A helical surface that mixes leucines with arginine and glutamate side chains poses a double chemical problem: a binder must cover nonpolar atoms while accommodating the opposite charges beside them. Here that surface belongs to a GTP-binding protein from Burkholderiales, and the binder is an antibody Fv. All structures and binding effects below are computed, and none is measured.

Target sequence: MELLNHDLTHEFPQYLGKMSGLKASDAHFSTLCERYDAHNHTITQYEQGKTAIADDALEVMKKERLELKDAIYQLLKAD

Starting design: VH: EVTLKESGPALVKPTQTLTLTCTFSGFSLSDDEIGGGWIRQPPGKALEWLANIDDEDKKDYNPSLKNRLTISKDTSKNQVVLTMTNMDPVDTATYYCARSIGGIFDVWGQGTMVTVSS VL: DIQMTQSPSSLSASVGDRVTITCLASEDIVFYLAWYQQKPGKAPKLLIYARSRLQSGVPSRFSGSGSGTDYTLTISSLQPEDFATYYCQQSFSPPLTFGGGTKVEIK

Computed backbone of the complex, before any changes:
């Protein structure tokens, strides 16, 4: 089974420069990215079988990852 | 069964340093993602966060009390320790320790009342 | 710093009533919101974390909802044992901050 890469650079390839800038200049944006990265890391550990988890708990975590992604996107799309 | 117990003096004089110890039972502070925190509550008032220490020894402090607080843990004793300098009568409160997971406090000690008085 | 504004500060309700308590964050906390119950003379008890996840052993009449900056704790059918003060707390970023509390009195 192939595991998909959900790193923020993979999720937002069109915003690489803006993400870099906002991470450096905006504490709230930086915190959002840190929360996303932590959540995504945990999901990846579960998907690689390194840690056991119930299937329904993994689904909840993936929905939470999507909420973090959406919050990041709202800041990236703002012009 | 997971329990936490605060220990330290019930009475402190102004300007003295308060040291509170939280002893964890039923689980280990060396476990991944497990940390400790301290919260206080003056009589009849709201909860106020003081400090957290996580499983990687990252420490966070309430900035309104900066320079007065030090948090540490001793995993061999299963303890988290809070030190608060220059105590004042306004610091009179019940002091709680709590187990912290991701900034959430899922198990609390019973609290210890600390009175700061001449 | 993220300020948490809780309302109402107190309320009175009858057994069986639906009770709603609100918590407003000064900035987006996404879903990083917890609710605690505190009875007089006792330590707080975690009810809900991550906005809507019920802590083990908490009755299903307690529920949480919200997004962004606006969050709600609901007790669907108030029971005599629910007399307590309720606090929200953001866990998004330090400094960790609590709401001012809501005292629920049962008529």
């Amino acid at each position: 089974m192939e595991l998909l890469n959900h790193d923020l650079t993979h999720e937002f390839p069109q915003y690489l420069g803006k993400m870099s800038g906002l991470k450096a200049s905006d504490a709230h944006f930086s915190t959002l990215c840190e929360r996303y990265d932590a959540h995504n890391h945990t999901i990846t550990q579960y998907e690689q079988g390194k840690t056991a988890i119930a299937d329904d708990a993994l689904e909840v975590m993936k929905k939470e990852r999507l909420e973090l992604k959406d919050a990041i996107y709202q800041l990236l799309k703002a012009d | 069964e997971v329990t936490l117990k605060e220990s330290g003096p019930a009475l402190v004089k102004p300007t003295q340093t308060l040291t509170l110890t939280c002893t964890f039972s039923g689980f280990s502070l060396s476990d991944d993602e497990i940390g400790g925190g301290w919260i206080r509550q003056p009589p009849g008032k709201a909860l106020e966060w003081l400090a957290n220490i996580d499983d990687e020894d990252k420490k966070d402090y309430n900035p309104s009390l900066k320079n007065r607080l030090t948090i540490s843990k001793d995993t061999s004793k299963n303890q988290v320790v809070l030190t608060m300098t220059n105590m004042d009568p306004v610091d009179t409160a019940t002091y709680y320790c709590a187990r912290s997971i991701g900034g959430i406090f899922d198990v609390w000690g019973q609290g210890t009342m600390v009175t700061v008085s001449s | 710093d993220i300020q948490m504004t809780q309302s109402p500060s107190s309320l009175s309700a009858s057994v069986g009533d639906r009770v709603t308590i609100t918590c407003l964050a000064s900035e987006d906390i996404v879903f990083y919101l917890a609710w605690y119950q505190q009875k007089p003379g006792k330590a707080p008890k975690l009810l809900i974390y991550a906005r809507s996840r019920l802590q083990s052993g908490v009755p299903s009449r307690f529920s949480g909802s919200g997004s962004g900056t606006d969050y709600t704790l609901t007790i669907s059918s108030l029971q005599p044992e629910d007399f307590a003060t309720y606090y929200c707390q953001q866990s998004f970023s330090p400094p960790l901050t609590f709401g001012g509390g809501t005292k629920v009195e049962i008529k």

Numbering is sequential along each chain and follows no antibody scheme. Binder residues are marked VH or VL.

In the starting model, VL V30, F31 and Y32 of CDR-L1 gather around target L68. VL R51 and R53 of CDR-L2 form salt bridges with target E67 and E64, respectively, and VL S91 and F92 of CDR-L3 meet target R35. This is the first working design.

## Mutant 1: VL F31Y

Evaluation of VL F31Y predicts poorer binding to the target. VL F31 lies against target E64, E67 and L68. Tyrosine adds only a hydroxyl, which may be hard to accommodate there, but the mutant has no reliable pose to confirm this. Phenylalanine stays.

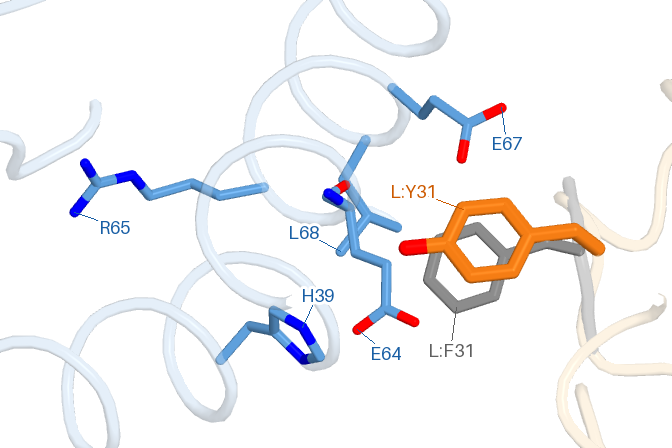
VL F31Y is overlaid on the earlier pose, with the old side chain gray, the new one orange, and target H39, E64, R65, E67 and L68 blue. Each close-up shows one of several predicted models, with close polar atoms joined by dashes; a bond that most other predictions lack is treated as absent in the text.

## Mutant 2: VL V30A and VL R51L

If VL V30A and VL R51L are tested together, they should come out behind the working design. VL V30 packs against target E67 and L68, and VL R51 pairs with E67. The mutations remove nonpolar bulk and a positive charge, and either loss could matter. The new contacts are uncertain, and neither mutation is kept.

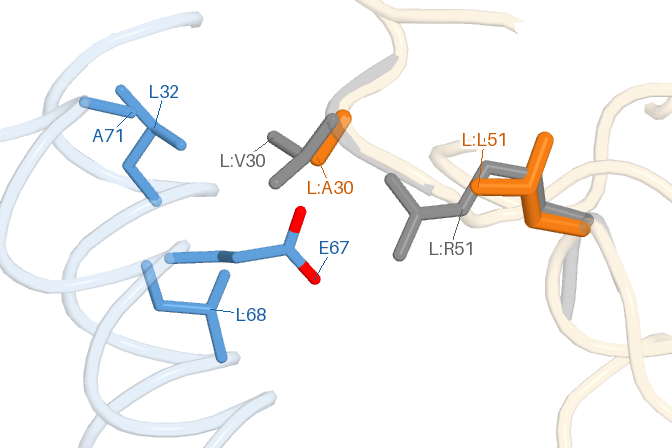
VL V30A and VL R51L are overlaid on the earlier pose beside target L32, E67, L68 and A71.

## Mutant 3: VL S91F

The VL S91F mutant is expected to bind less avidly than the working design. VL S91 hydrogen-bonds to target R35 through its backbone. A bulky ring may crowd the loop that presents this bond, although the mutant cannot be placed with confidence. Serine is retained.

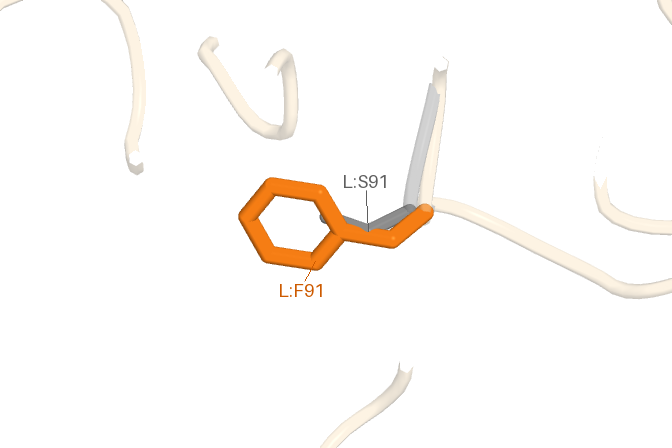
VL S91F is overlaid on the earlier pose, with no target residue near enough to draw.

## Mutant 4: VL F31L

Binding is modelled for VL F31L, which weakens it. Leucine remains hydrophobic but lacks the flat ring that rests on target E64, E67 and L68. No dependable pose emerges, but together with the tyrosine result this suggests that shape matters as well as hydrophobicity. The mutation is dropped.

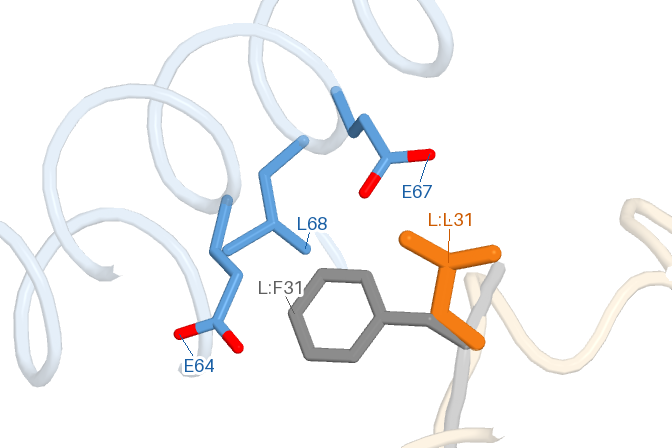
VL F31L is superimposed on the earlier pose near target E64, E67 and L68.

## Mutant 5: VL F92E

Calculations on VL F92E suggest poorer binding. VL F92 spans target H28, T31, L32 and R35, and its backbone hydrogen-bonds to R35. Glutamate could in principle pair with that arginine, but probably cannot replace the ring's broad packing. Its placement is unresolved, and phenylalanine stays.

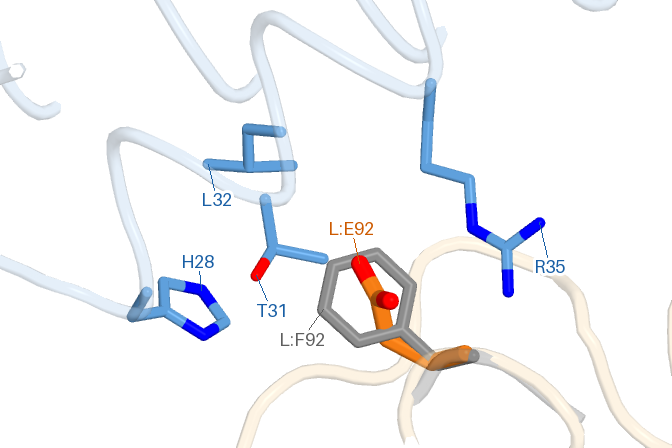
VL F92E is overlaid on the earlier pose beside target H28, T31, L32 and R35.

## Mutant 6: VL F31R

If VL F31R is tested, it is expected to fall behind the working design. Arginine offers a charge complementary to target E64 and E67, but gives up the ring that covers them and L68. With no trustworthy pose, a preference for packing over charge is only an inference. The starting design stands.

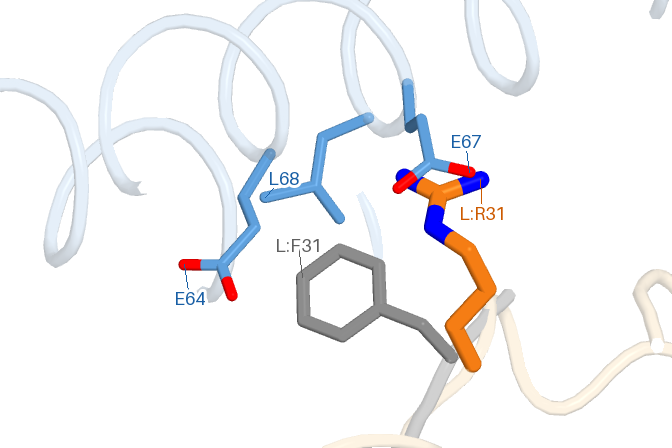
VL F31R is superimposed on the earlier pose with target E64, E67 and L68.

## Mutant 7: VH G102D and VL S93A

The mutant carrying VH G102D and VL S93A is predicted to bind more avidly than the working design. In CDR-H3, VH G102 has no stable target contact, whereas aspartate forms a salt bridge with target R35. VL residue 93 only grazes target T31 and R35 before and after, and VL F31 gains packing against target H39. The bridge may contribute, but neither mutation is tested alone. Both are carried forward.

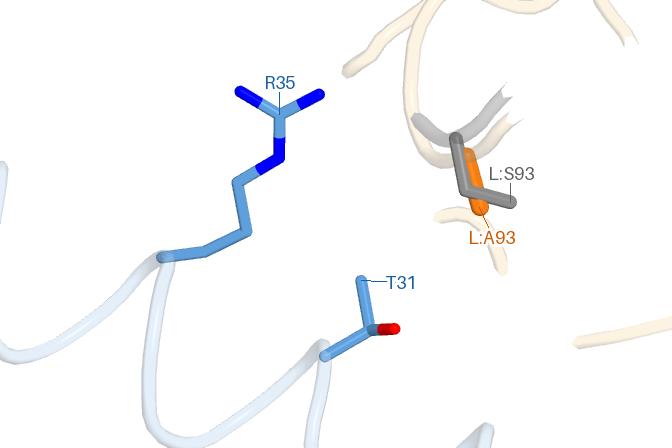
VL S93A is shown with target T31 and R35.

## Mutant 8: VL L96Y

Binding is computed for VL L96Y, which helps it greatly. Neither leucine nor tyrosine at this CDR-L3 position holds a contact with the target, so direct contacts do not explain the gain. Elsewhere, VL E27 now packs against target H28, perhaps because the larger side chain adjusts how the loops sit. The mutation joins the working design.

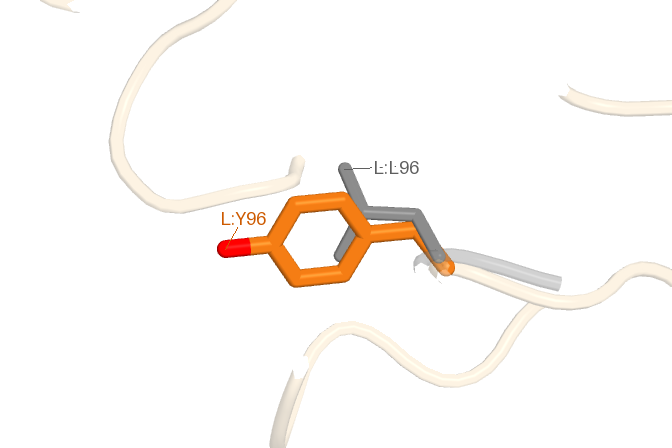
VL L96Y is shown with no target residue close enough to draw.

## Mutant 9: VH D102K and VL S91T

Modelling VH D102K with VL S91T suggests essentially unchanged binding. Lysine loses the salt bridge and only brushes target R35, while threonine preserves the backbone hydrogen bond to it. Either the bridge contributes little or threonine offsets its loss. Neither mutation is adopted.

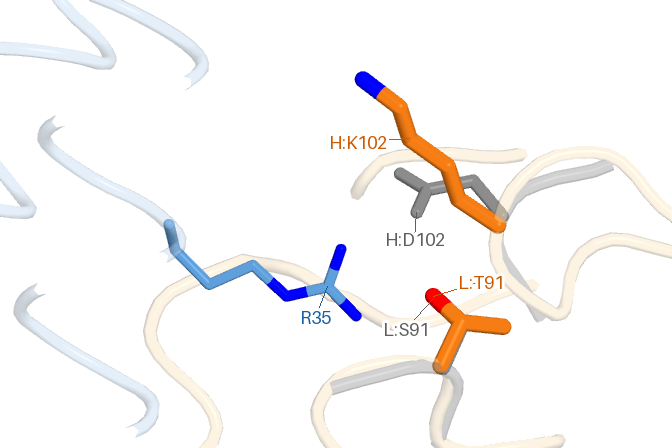
VL S91T and VH D102K are shown beside target R35.

## Mutant 10: VL S91N

If VL S91N is tested, it is expected to come out ahead of the working design. Asparagine makes the same backbone hydrogen bond to target R35 as serine, so the contacts leave the gain unexplained. Its compact polar side chain may help support the loop. The mutation is kept.

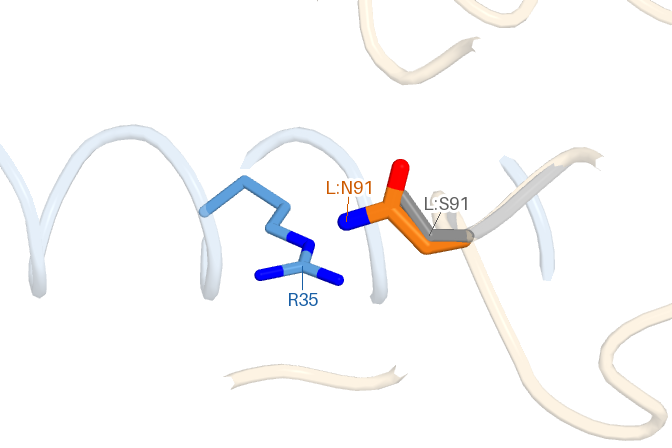
VL S91N is shown with target R35.

## Mutant 11: VH D102W and VL R51H

The mutant combining VH D102W and VL R51H is predicted to bind far less avidly than the working design. The replaced residues form salt bridges with target R35 and E67, respectively. Tryptophan is bulky and uncharged, and histidine is shorter than arginine and mostly neutral, so both bridges are probably lost. The pose is uncertain and the two effects cannot be separated. Both mutations are discarded.

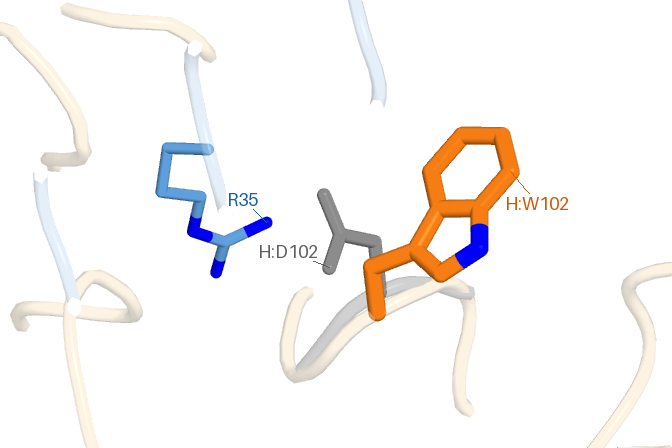
VH D102W is overlaid on the earlier pose near target R35.

## Mutant 12: VL F92T

Binding is evaluated for VL F92T, which is predicted to hurt it. Threonine keeps the backbone bond to target R35 but loses the ring's packing on H28, T31, L32 and R35. Target H28 also loses its packing with VL E27 and its hydrogen bond with the VL D28 backbone, while VL R51 comes near the like charge of target K63. As with glutamate, the missing ring is the likely cause. Phenylalanine remains.

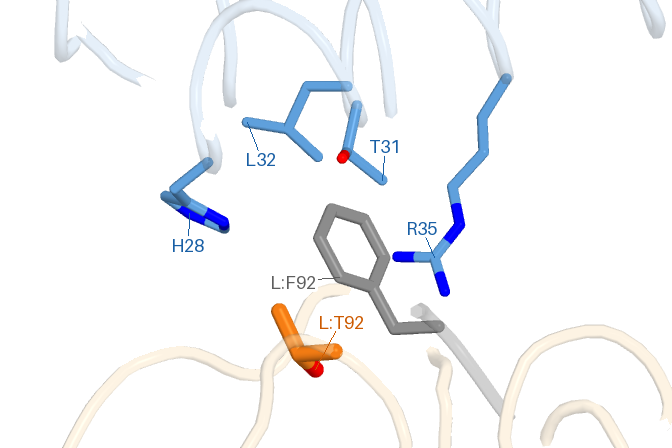
VL F92T is shown with target H28, T31, L32 and R35.

## Mutant 13: VL V30A

Evaluation of VL V30A alone predicts much poorer binding. Valine packs against target E67 and L68, whereas alanine scarcely reaches L68. The pose shifts, and VL Y32 also loses its contact with that leucine. The branched side chain therefore appears to help seat CDR-L1, and it is retained.

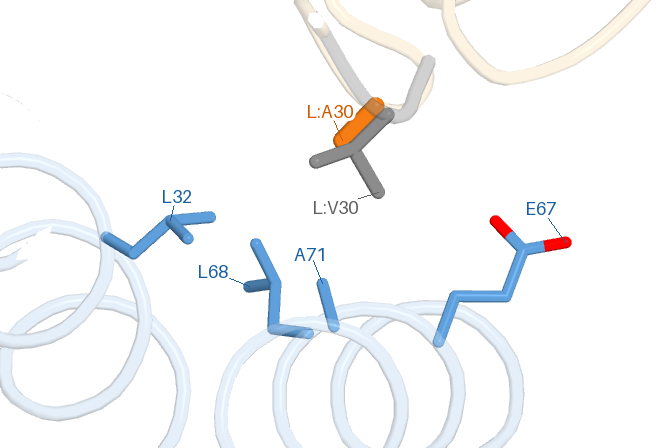
VL V30A is shown with target L32, E67, L68 and A71.

## Mutant 14: VL E27D and VL A50G

If VL E27D and VL A50G are tested together, they are expected to come out about level with the working design. The shorter aspartate still rests against target H28, and glycine gives up only a marginal contact with target E64. Little changes at the interface, and neither mutation is carried forward.

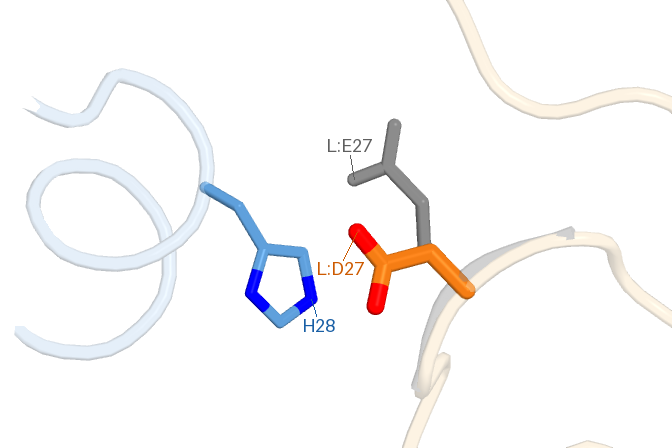
VL E27D is shown beside target H28.

## Mutant 15: VL N91F

The VL N91F mutant is expected to bind far less avidly than the working design. The backbone bond to target R35 survives, but VL E27 and D28 both lose contact with target H28. Phenylalanine has now fared poorly here in two backgrounds, suggesting that its bulk disturbs the surrounding loops. Asparagine stays.

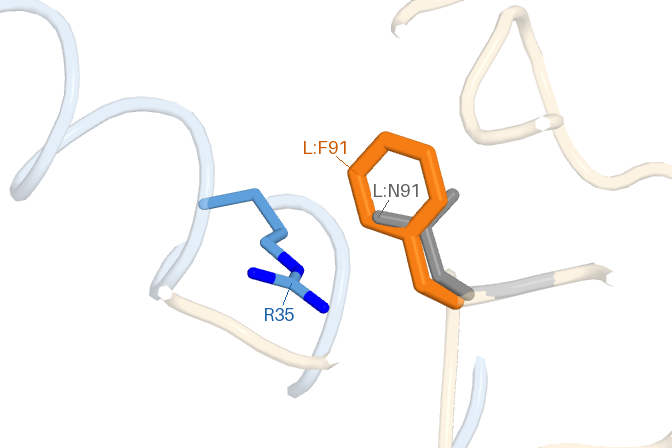
VL N91F is shown with target R35.

## Mutant 16: VL R53H

Binding is modelled for VL R53H, which neither helps nor hurts appreciably. The salt bridge with target E64 gives way to glancing contacts with target V60 and E64. That bridge apparently adds little, perhaps because water competes for both charges. The working design is unchanged.

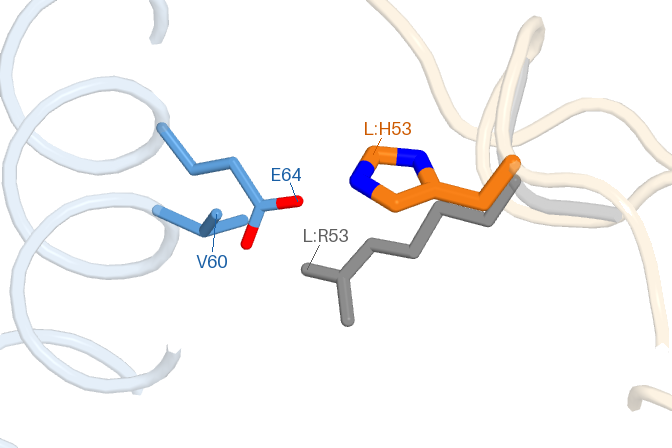
VL R53H is shown with target V60 and E64.

## The final design

The best design overall carries VH G102D with VL S91N, S93A and L96Y. It is predicted to bind far better than the start, and its interface is modelled with confidence.

Final design: VH: EVTLKESGPALVKPTQTLTLTCTFSGFSLSDDEIGGGWIRQPPGKALEWLANIDDEDKKDYNPSLKNRLTISKDTSKNQVVLTMTNMDPVDTATYYCARSIDGIFDVWGQGTMVTVSS VL: DIQMTQSPSSLSASVGDRVTITCLASEDIVFYLAWYQQKPGKAPKLLIYARSRLQSGVPSRFSGSGSGTDYTLTISSLQPEDFATYYCQQNFAPPYTFGGGTKVEIK

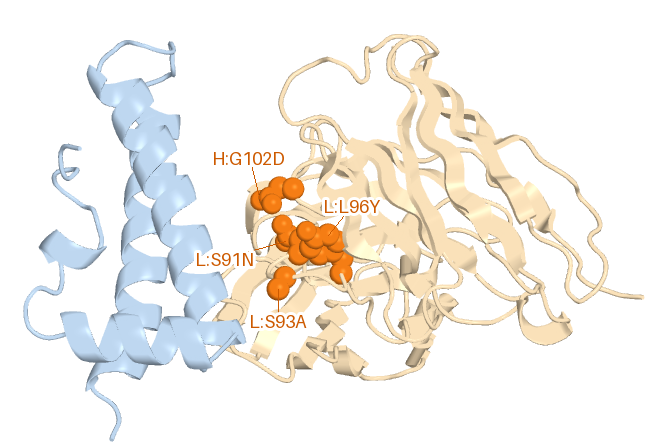
The final complex is shown with the target pale blue, the binder pale orange, and side chains that differ from the start as orange spheres.

## What the target wants

The predictions favor an interface carried by close nonpolar packing from VL: valine at 30 and phenylalanine at 31 around target E67 and L68, supported by VL Y32, and phenylalanine at VL 92 across target H28, T31, L32 and R35. They also favor a compact polar residue, preferably asparagine, at VL 91 and tyrosine at VL 96, both probably acting indirectly.

The case for charge is less firm. Aspartate at VH 102 and arginine at VL 51 complement target R35 and E67, but neither is varied alone, and the VL R53 bridge appears dispensable. The predictions argue against shrinking VL V30, placing a bulky ring at VL 91, or replacing VL F31 or F92, even with a residue whose charge complements the nearby target.